How does a small helical protein grip a surface that mixes nonpolar side chains, exposed backbone and positive charge? The target, a cytochrome c domain-containing protein from Bacteroidota, presents all three across a site built largely from loops. Every effect on binding described here, like every structure, comes from computation and has not been measured.

Target sequence: MKKKIGMFFGAAFALVTSIDTANAQVKVPENITALMNKYTCSACHRVDARLVGPAYTDVSKKKYTDAKIVELIYKPVPENWPGYPPMAPMTQVPKEDALVLAKYINSLDAKAKK

Starting binder: SAEMRFYMNMFASFLRWFDRRIAEVREEIKTAGGGARRRLEDELASLQERKRILAQEVEAYKAKQAALQ

Here is the predicted structure of the unmutated complex.
Amino acid sequence: MKKKIGMFFGAAFALVTSIDTANAQVKVPENITALMNKYTCSACHRVDARLVGPAYTDVSKKKYTDAKIVELIYKPVPENWPGYPPMAPMTQVPKEDALVLAKYINSLDAKAKK
Amino acid sequence: SAEMRFYMNMFASFLRWFDRRIAEVREEIKTAGGGARRRLEDELASLQERKRILAQEVEAYKAKQAALQ
Repeated sequence: MKKKIGMFFGAAFALVTSIDTANAQVKVPENITALMNKYTCSACHRVDARLVGPAYTDVSKKKYTDAKIVELIYKPVPENWPGYPPMAPMTQVPKEDALVLAKYINSLDAKAKK
Repeated sequence: SAEMRFYMNMFASFLRWFDRRIAEVREEIKTAGGGARRRLEDELASLQERKRILAQEVEAYKAKQAALQ
């Protein structure tokens, strides 16, 4: 007699609303969106899905330091990402902006909840 | 400009990479069966979609550059 529908219905409620929540996925701060547009990062990367390069959430799971991510923007190591085309060195990105982007990427691990 | 040439060269390189990977996966499918074939078909679909999106992003980049001129 374990047909306690109440708990399952509560979960079903959450599932129904989770579809809508998925459409309101992680909002990217406007200053980050501006940097991604300025340096054309979004042509090859998405926050939570692979595209040309890995998703930024997959980068955050590597547990790189902010400084290491900045280094990798300028000196990519394609061997870390088999199955993706090699990223070009992004020497046009000022170090200050690269650091802001690195901090954002690493913030995704703290927000990767669940 | 030099910046635009950098991005356009990089985009072209990635489109060629996708074309090569798509061709390689199509060849592997010809001799695959069972679960391996399914996984290769899923990979092919993923590569084709990612290439399609990249092509759209390239056109958006070109339009953005034209608007800045």

The binder lays two helices against the site. The first meets the target around Thr40, Pro85 and Met90, while the second runs past the target's Arg46, Arg50 and Leu51. Each round makes substitutions in the template, the best binder so far, and is judged against it.

Problem: Binder Phe6 packs against target Ala88 and Met90, and binder Glu43 forms a salt bridge with target Arg50. The binder's own Arg50 lies against that arginine and target Leu51, hydrogen bonding to the leucine's backbone. What do F6M, E43P and R50K do together?

Solution: The variant is predicted to bind worse. Met6 only grazes the target, Pro43 loses the salt bridge, and Lys50 loses the backbone bond. Proline may also disturb the helix, but the causes cannot be separated.

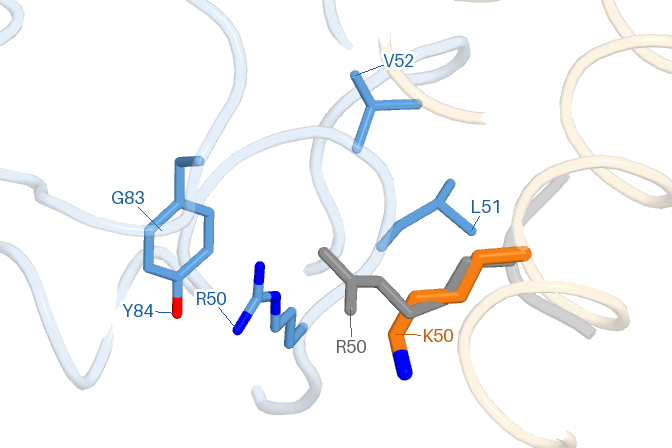
R50K near target Arg50, Leu51 and Val52, with the old side chain gray, the new one orange and target residues blue. Each close-up shows one of several predicted models, with close polar atoms joined by dashes; some don't hold up in repeat predictions, and the text doesn't count them.

Problem: Binder Phe14 rests on target Cys44, Val52 and Pro85. What happens when F14Y adds a hydroxyl?

Solution: This is expected to enhance affinity, and Tyr14 enters the template. The ring keeps its packing and gains hydrogen bonds to the backbone of target Pro86 and Ala88, which probably explains the improvement.

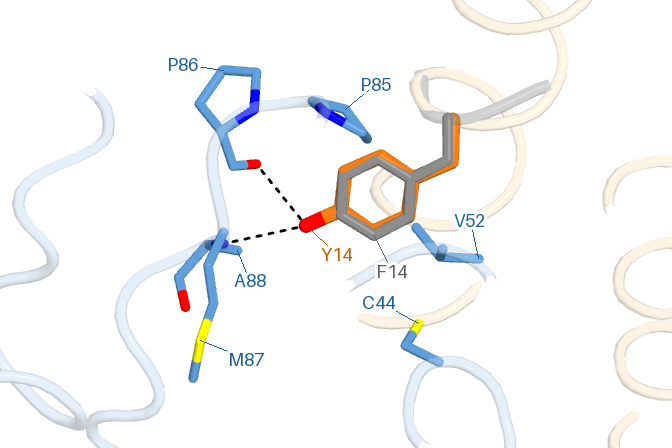
F14Y among target Cys44, Val52, Pro85, Pro86 and Ala88.

Problem: Binder Tyr7 packs on target Thr40 and Met90 and hydrogen bonds to Gln92 and the Tyr39 backbone. Binder Tyr14 makes the contacts just described, and Tyr61 brushes target Thr40. How does Y7I with Y14L and Y61T fare?

Solution: It is expected to be a much weaker binder. Ile7 retains only Thr40, Leu14 retains Val52 and Pro85, and Thr61 has no lasting contact. The lost hydrogen bonds may contribute, though no single substitution can be blamed.

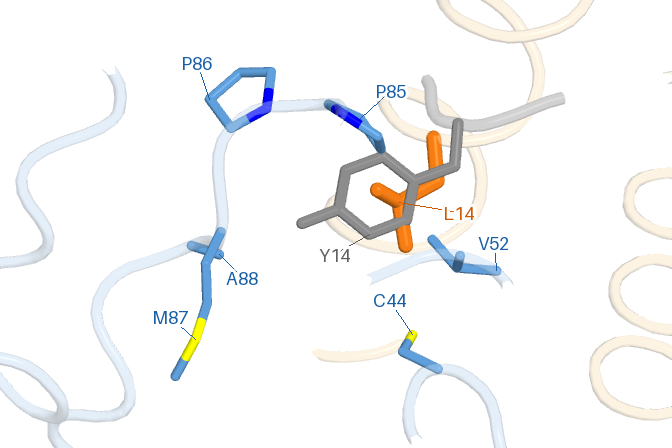
Y14L beside target Cys44, Val52 and the Pro85 to Ala88 loop.

Problem: Binder Phe6 covers target Ala88 and Met90, Glu43 pairs with target Arg50, and Tyr61 skims target Thr40. What follows from F6L, E43R and Y61A?

Solution: The combination is expected to reduce affinity sharply. The binder cannot be placed reliably on the target, so its contacts are unknown. Repulsion between the new Arg43 and target Arg50 is one possible cause.

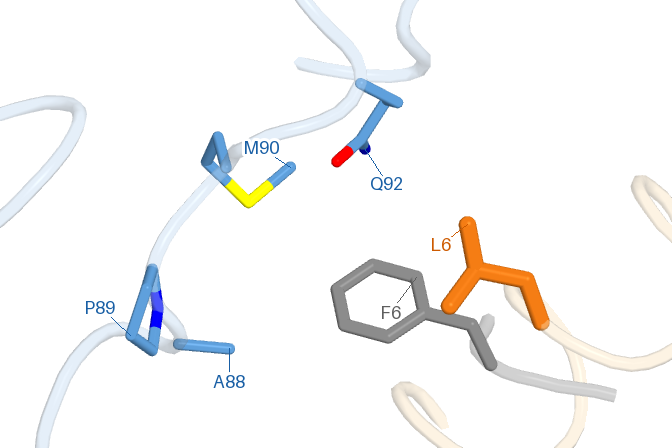
F6L near target Ala88, Pro89, Met90 and Gln92.

Problem: Binder Leu54 touches target Val52. What does the larger side chain of L54F do?

Solution: The design is predicted to bind better, and Phe54 joins the template. Its ring reaches target Ala43 as well as Val52, presumably burying more nonpolar surface.

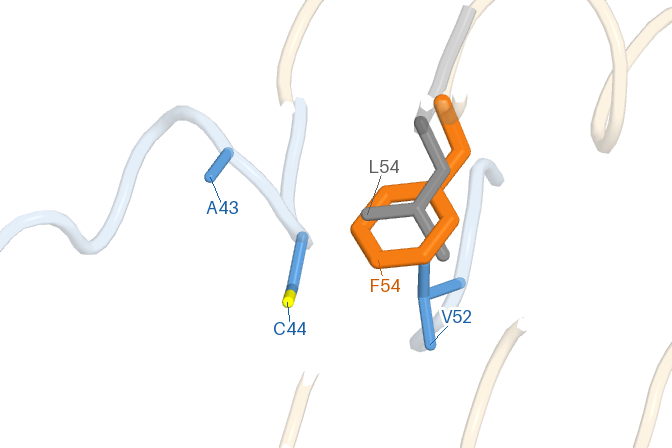
L54F facing target Ala43, Cys44 and Val52.

Problem: Binder Glu57 lies on target Ala43 and forms a salt bridge with Arg46. What is the effect of reversing its charge with E57K?

Solution: Predicted affinity is about unchanged, and the template keeps Glu57. Lysine gives up the salt bridge but still covers target Ala43, reaches Leu51 and hydrogen bonds to the Ser42 backbone. These gains may offset the loss.

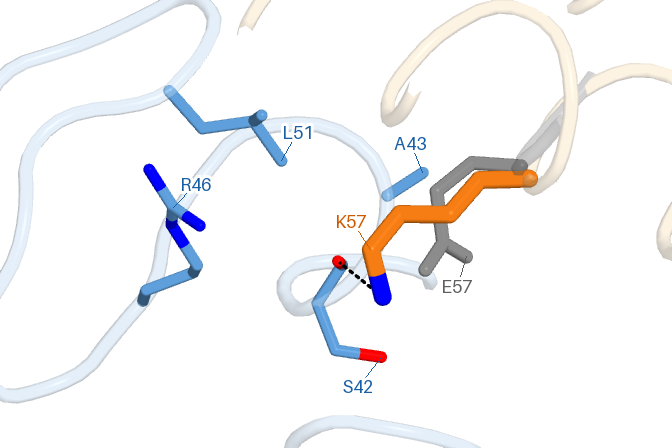
E57K with target Ser42, Ala43, Arg46 and Leu51.

Problem: Binder Met4 has no stable target contact, Tyr14 packs and hydrogen bonds at the target's Pro85 loop, and Phe54 spans target Ala43 and Val52. What comes of M4E, Y14L and F54L?

Solution: This variant is expected to be a weaker binder. Glu4 stays off the target, Leu14 loses Cys44 and the backbone bonds, and Leu54 loses Ala43. Undoing L54F plausibly accounts for some of the decline, although this round does not isolate it.

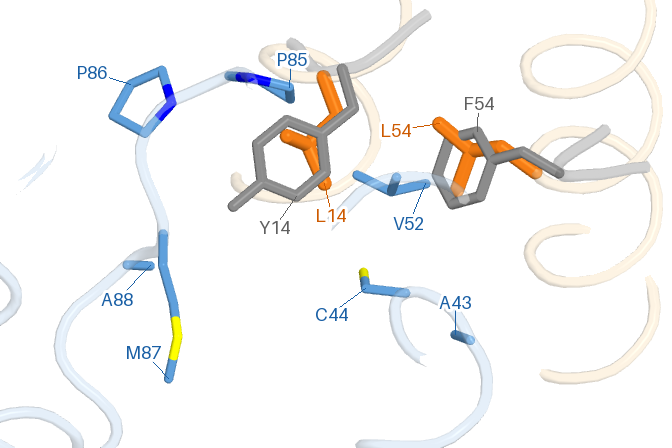
Y14L and F54L around target Ala43, Cys44, Val52 and Pro85.

Problem: Binder Asn9 sits in the first helix without a steady target partner. Does N9G matter?

Solution: The variant is predicted to bind about as well, and Asn9 stays. Gly9 makes no contact either. Glycine generally loosens helices, but no clear cost appears here.

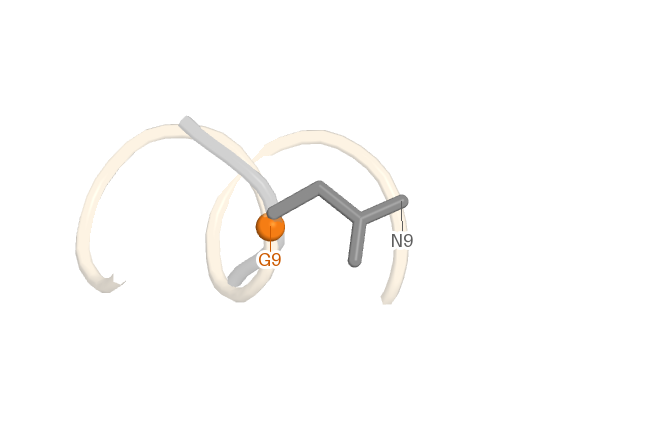
N9G, with no target residue near enough to be drawn.

Problem: Binder Arg50 packs against target Arg50, despite their like charges, and against Leu51, whose backbone it hydrogen bonds to. How does the uncharged ring of R50F compare?

Solution: It is expected to reduce affinity greatly. Phe50 keeps the packing but cannot make the backbone bond, and binder Glu43 loses its salt bridge. Those polar interactions seem to outweigh any relief from repulsion.

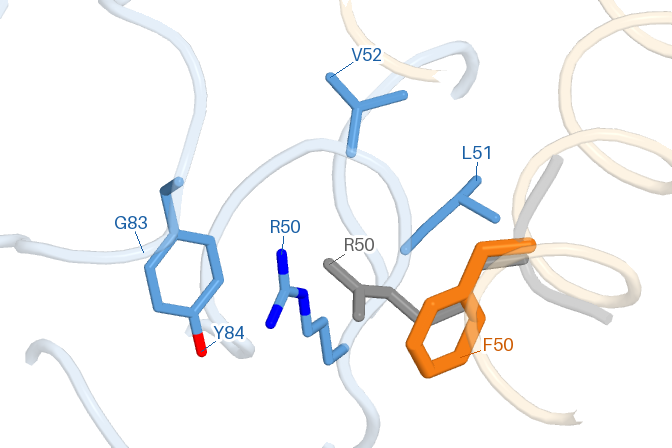
R50F beside target Arg50, Leu51 and Val52.

Problem: Binder Tyr14 touches target Cys44, Val52 and Pro85 and bonds to the Pro86 and Ala88 backbone, while binder Ile22 and Glu41 have no steady target contacts. What results from Y14L, I22M and E41L?

Solution: The design is expected to be a stronger binder, and all three substitutions pass into the template. Leu14 touches only Val52 and Pro85, and Met22 and Leu41 stay away from the target, so the contacts do not explain the gain. Y14L has now appeared in both weaker and stronger predicted binders, so its own effect is uncertain, but the tyrosine's hydrogen bonds are evidently dispensable in this setting.

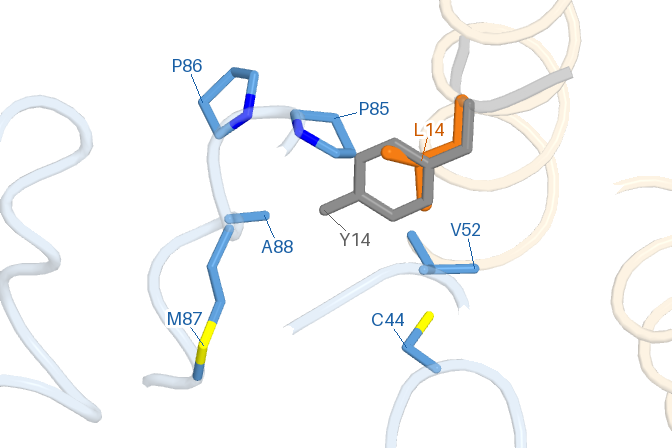
Y14L next to target Cys44, Val52, Pro85 and Ala88.

Problem: Binder Phe54 packs on target Ala43 and Val52. What does a hydroxyl do here, in F54Y?

Solution: The variant is predicted to bind far worse. Tyr54 touches the same residues and gains no hydrogen bond to the target. Its hydroxyl may be buried without a partner, whereas the one added at position 14 had backbone to bond with.

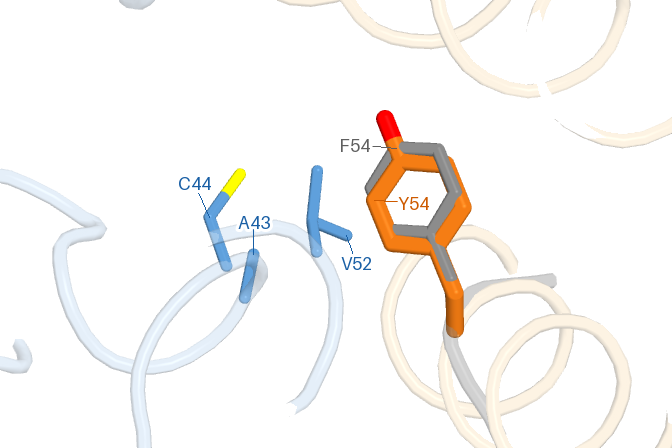
F54Y against target Ala43, Cys44 and Val52.

Problem: Binder Leu14, in the first helix, contacts target Val52 and Pro85. How does L14P fare?

Solution: The substitution is expected to reduce affinity. Pro14 keeps both partners, but binder Phe6 shifts from target Ala88 and Met90 to Gln92. Proline lacks the backbone NH that a helix needs and probably distorts this one.

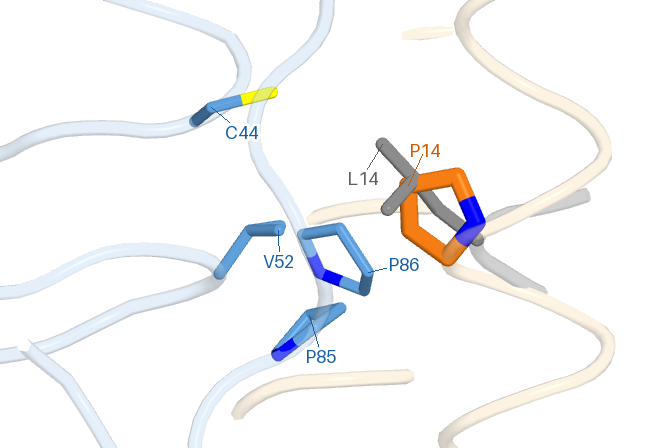
L14P near target Cys44, Val52, Pro85 and Pro86.

Problem: Binder Phe11 rests on target Ala43, Leu14 on Val52 and Pro85, and Ile53 on Leu51. What happens with F11W, L14V and I53S?

Solution: A much weaker binder is expected. Trp11 meets target Thr40 in place of Ala43, Val14 loses Pro85, and Ser53 hardly reaches Leu51. The nonpolar fit appears to suffer in several places, with each substitution's share unknown.

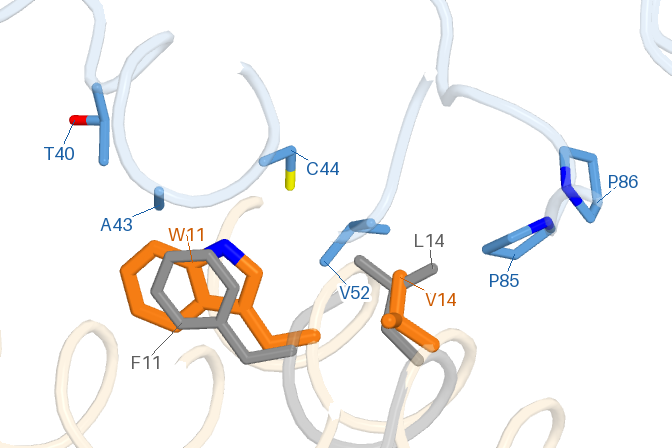
L14V and F11W with target Thr40, Ala43, Val52 and Pro85.

Problem: Binder Tyr7 packs on target Thr40 and hydrogen bonds to Gln92 and the Tyr39 backbone. What changes with the smaller polar residue of Y7N?

Solution: The design is predicted to bind worse. Asn7 loses those bonds and only grazes Thr40, while binder Phe6 leaves target Met90. Polarity alone seems insufficient without tyrosine's reach.

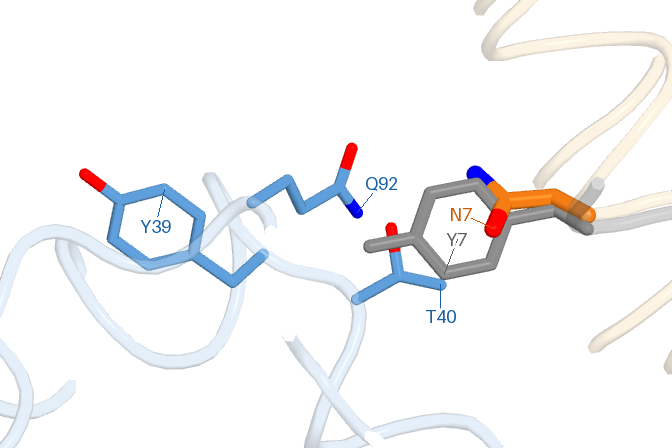
Y7N facing target Tyr39, Thr40 and Gln92.

Problem: Binder Glu57 still contacts target Ala43 and pairs with Arg46. What does E57V do?

Solution: This is expected to reduce affinity substantially. Val57 keeps only Ala43, and binder Phe6 and Met10 lose target Met90 and Ala88, respectively. Lysine was tolerated without the salt bridge, so the likelier trouble is that valine offers no replacement polar contact and suits helices poorly.

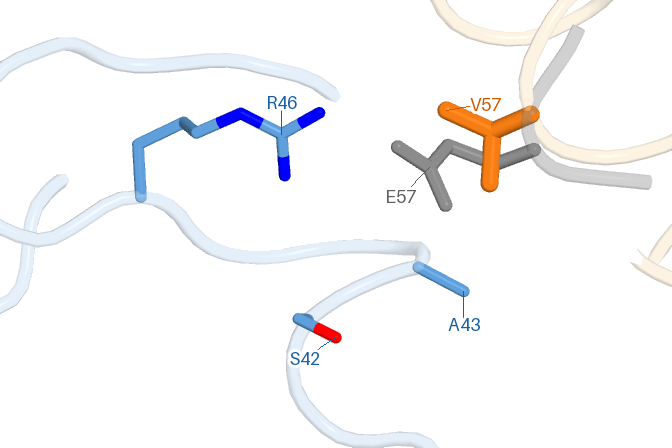
E57V beside target Ser42, Ala43 and Arg46.

Problem: Binder Arg50 lies against target Arg50 and Leu51 and bonds to the Leu51 backbone. How does the opposite charge, R50E, perform?

Solution: It is predicted to bind much worse. Glu50 forms a salt bridge with target Arg50 and a hydrogen bond to the Val52 backbone, but it abandons Leu51, and binder Glu43 loses its own bridge. The new charge pair apparently displaces the old one while sacrificing the hold on Leu51.

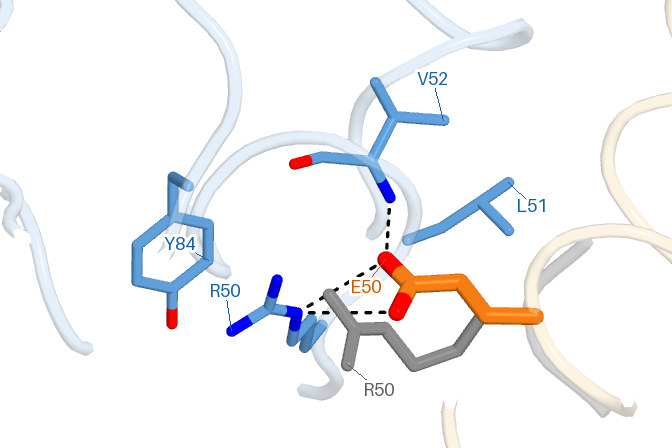
R50E among target Arg50, Leu51, Val52 and Tyr84.

Problem: Binder Trp17 lies across target Gly83, Tyr84 and Pro85. What is the effect of W17F?

Solution: The variant is expected to be a weaker binder. Phe17 keeps Tyr84 and Pro85 but misses Gly83, suggesting that the broader indole covers this loop better.

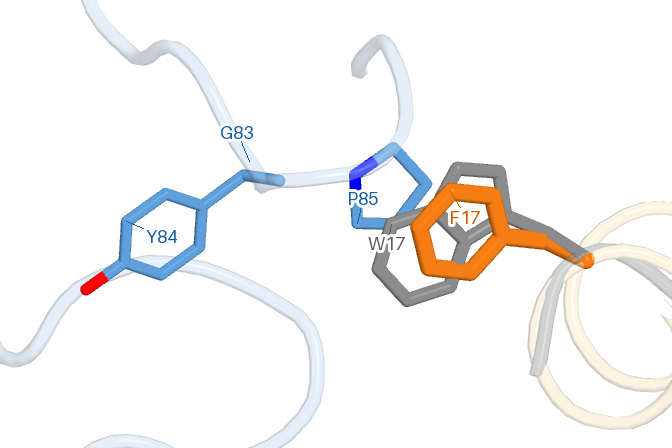
W17F over target Gly83, Tyr84 and Pro85.

Problem: Binder Phe18 packs against target Val52. What follows from F18L?

Solution: The substitution is expected to reduce affinity. Leu18 makes only marginal contact with Val52, and the salt bridge from binder Glu43 disappears. Leucine is probably too small to fill the space.

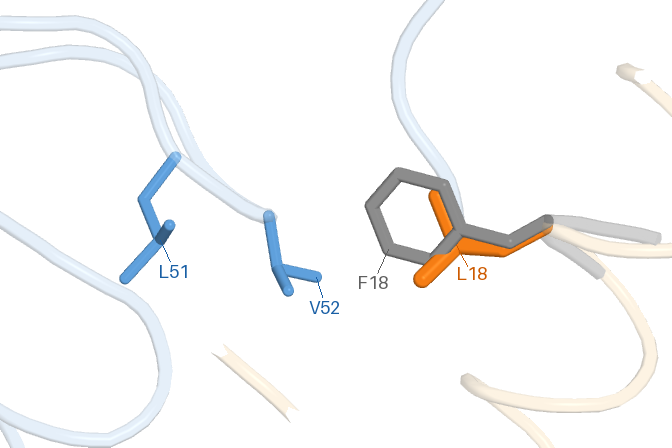
F18L near target Leu51 and Val52.

The best design is the template from round 10, which differs from the start by F14L, I22M, E41L and L54F. It is predicted to bind far better than the starting binder, and its interface is modelled with confidence.

Final binder: SAEMRFYMNMFASLLRWFDRRMAEVREEIKTAGGGARRRLLDELASLQERKRIFAQEVEAYKAKQAALQ

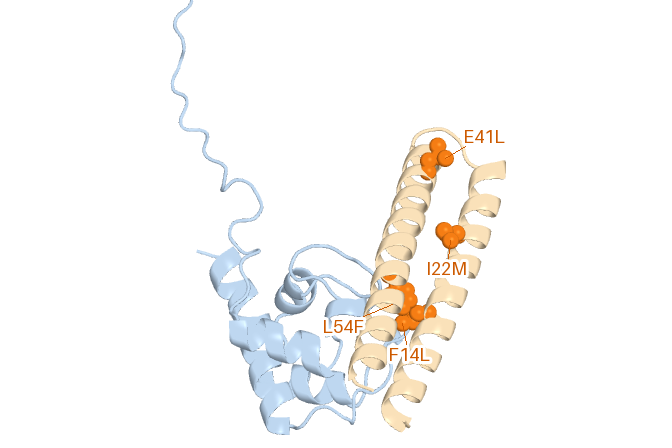
The whole final complex, with the target pale blue, the binder pale orange and side chains that differ from the start as orange spheres.

The predictions favor generous nonpolar cover over the target's Ala43, Val52 and Pro85. On the binder, that means phenylalanine at 18 and 54, tryptophan at 17, and tyrosine or, alongside Met22 and Leu41, leucine at 14. Binder Phe6, Met10, Phe11 and Ile53 complete the packing, though none is tested alone.

They also favor long polar side chains around this patch: binder Tyr7 reaching target Tyr39 and Gln92, binder Arg50 holding the target's Leu51 backbone while Glu43 pairs with target Arg50, and glutamate or lysine at binder position 57. They argue against smaller residues at 7, 17 and 18, proline at 14, a hydroxyl at 54 and valine at 57, and against replacing binder Arg50 merely because it faces a like charge.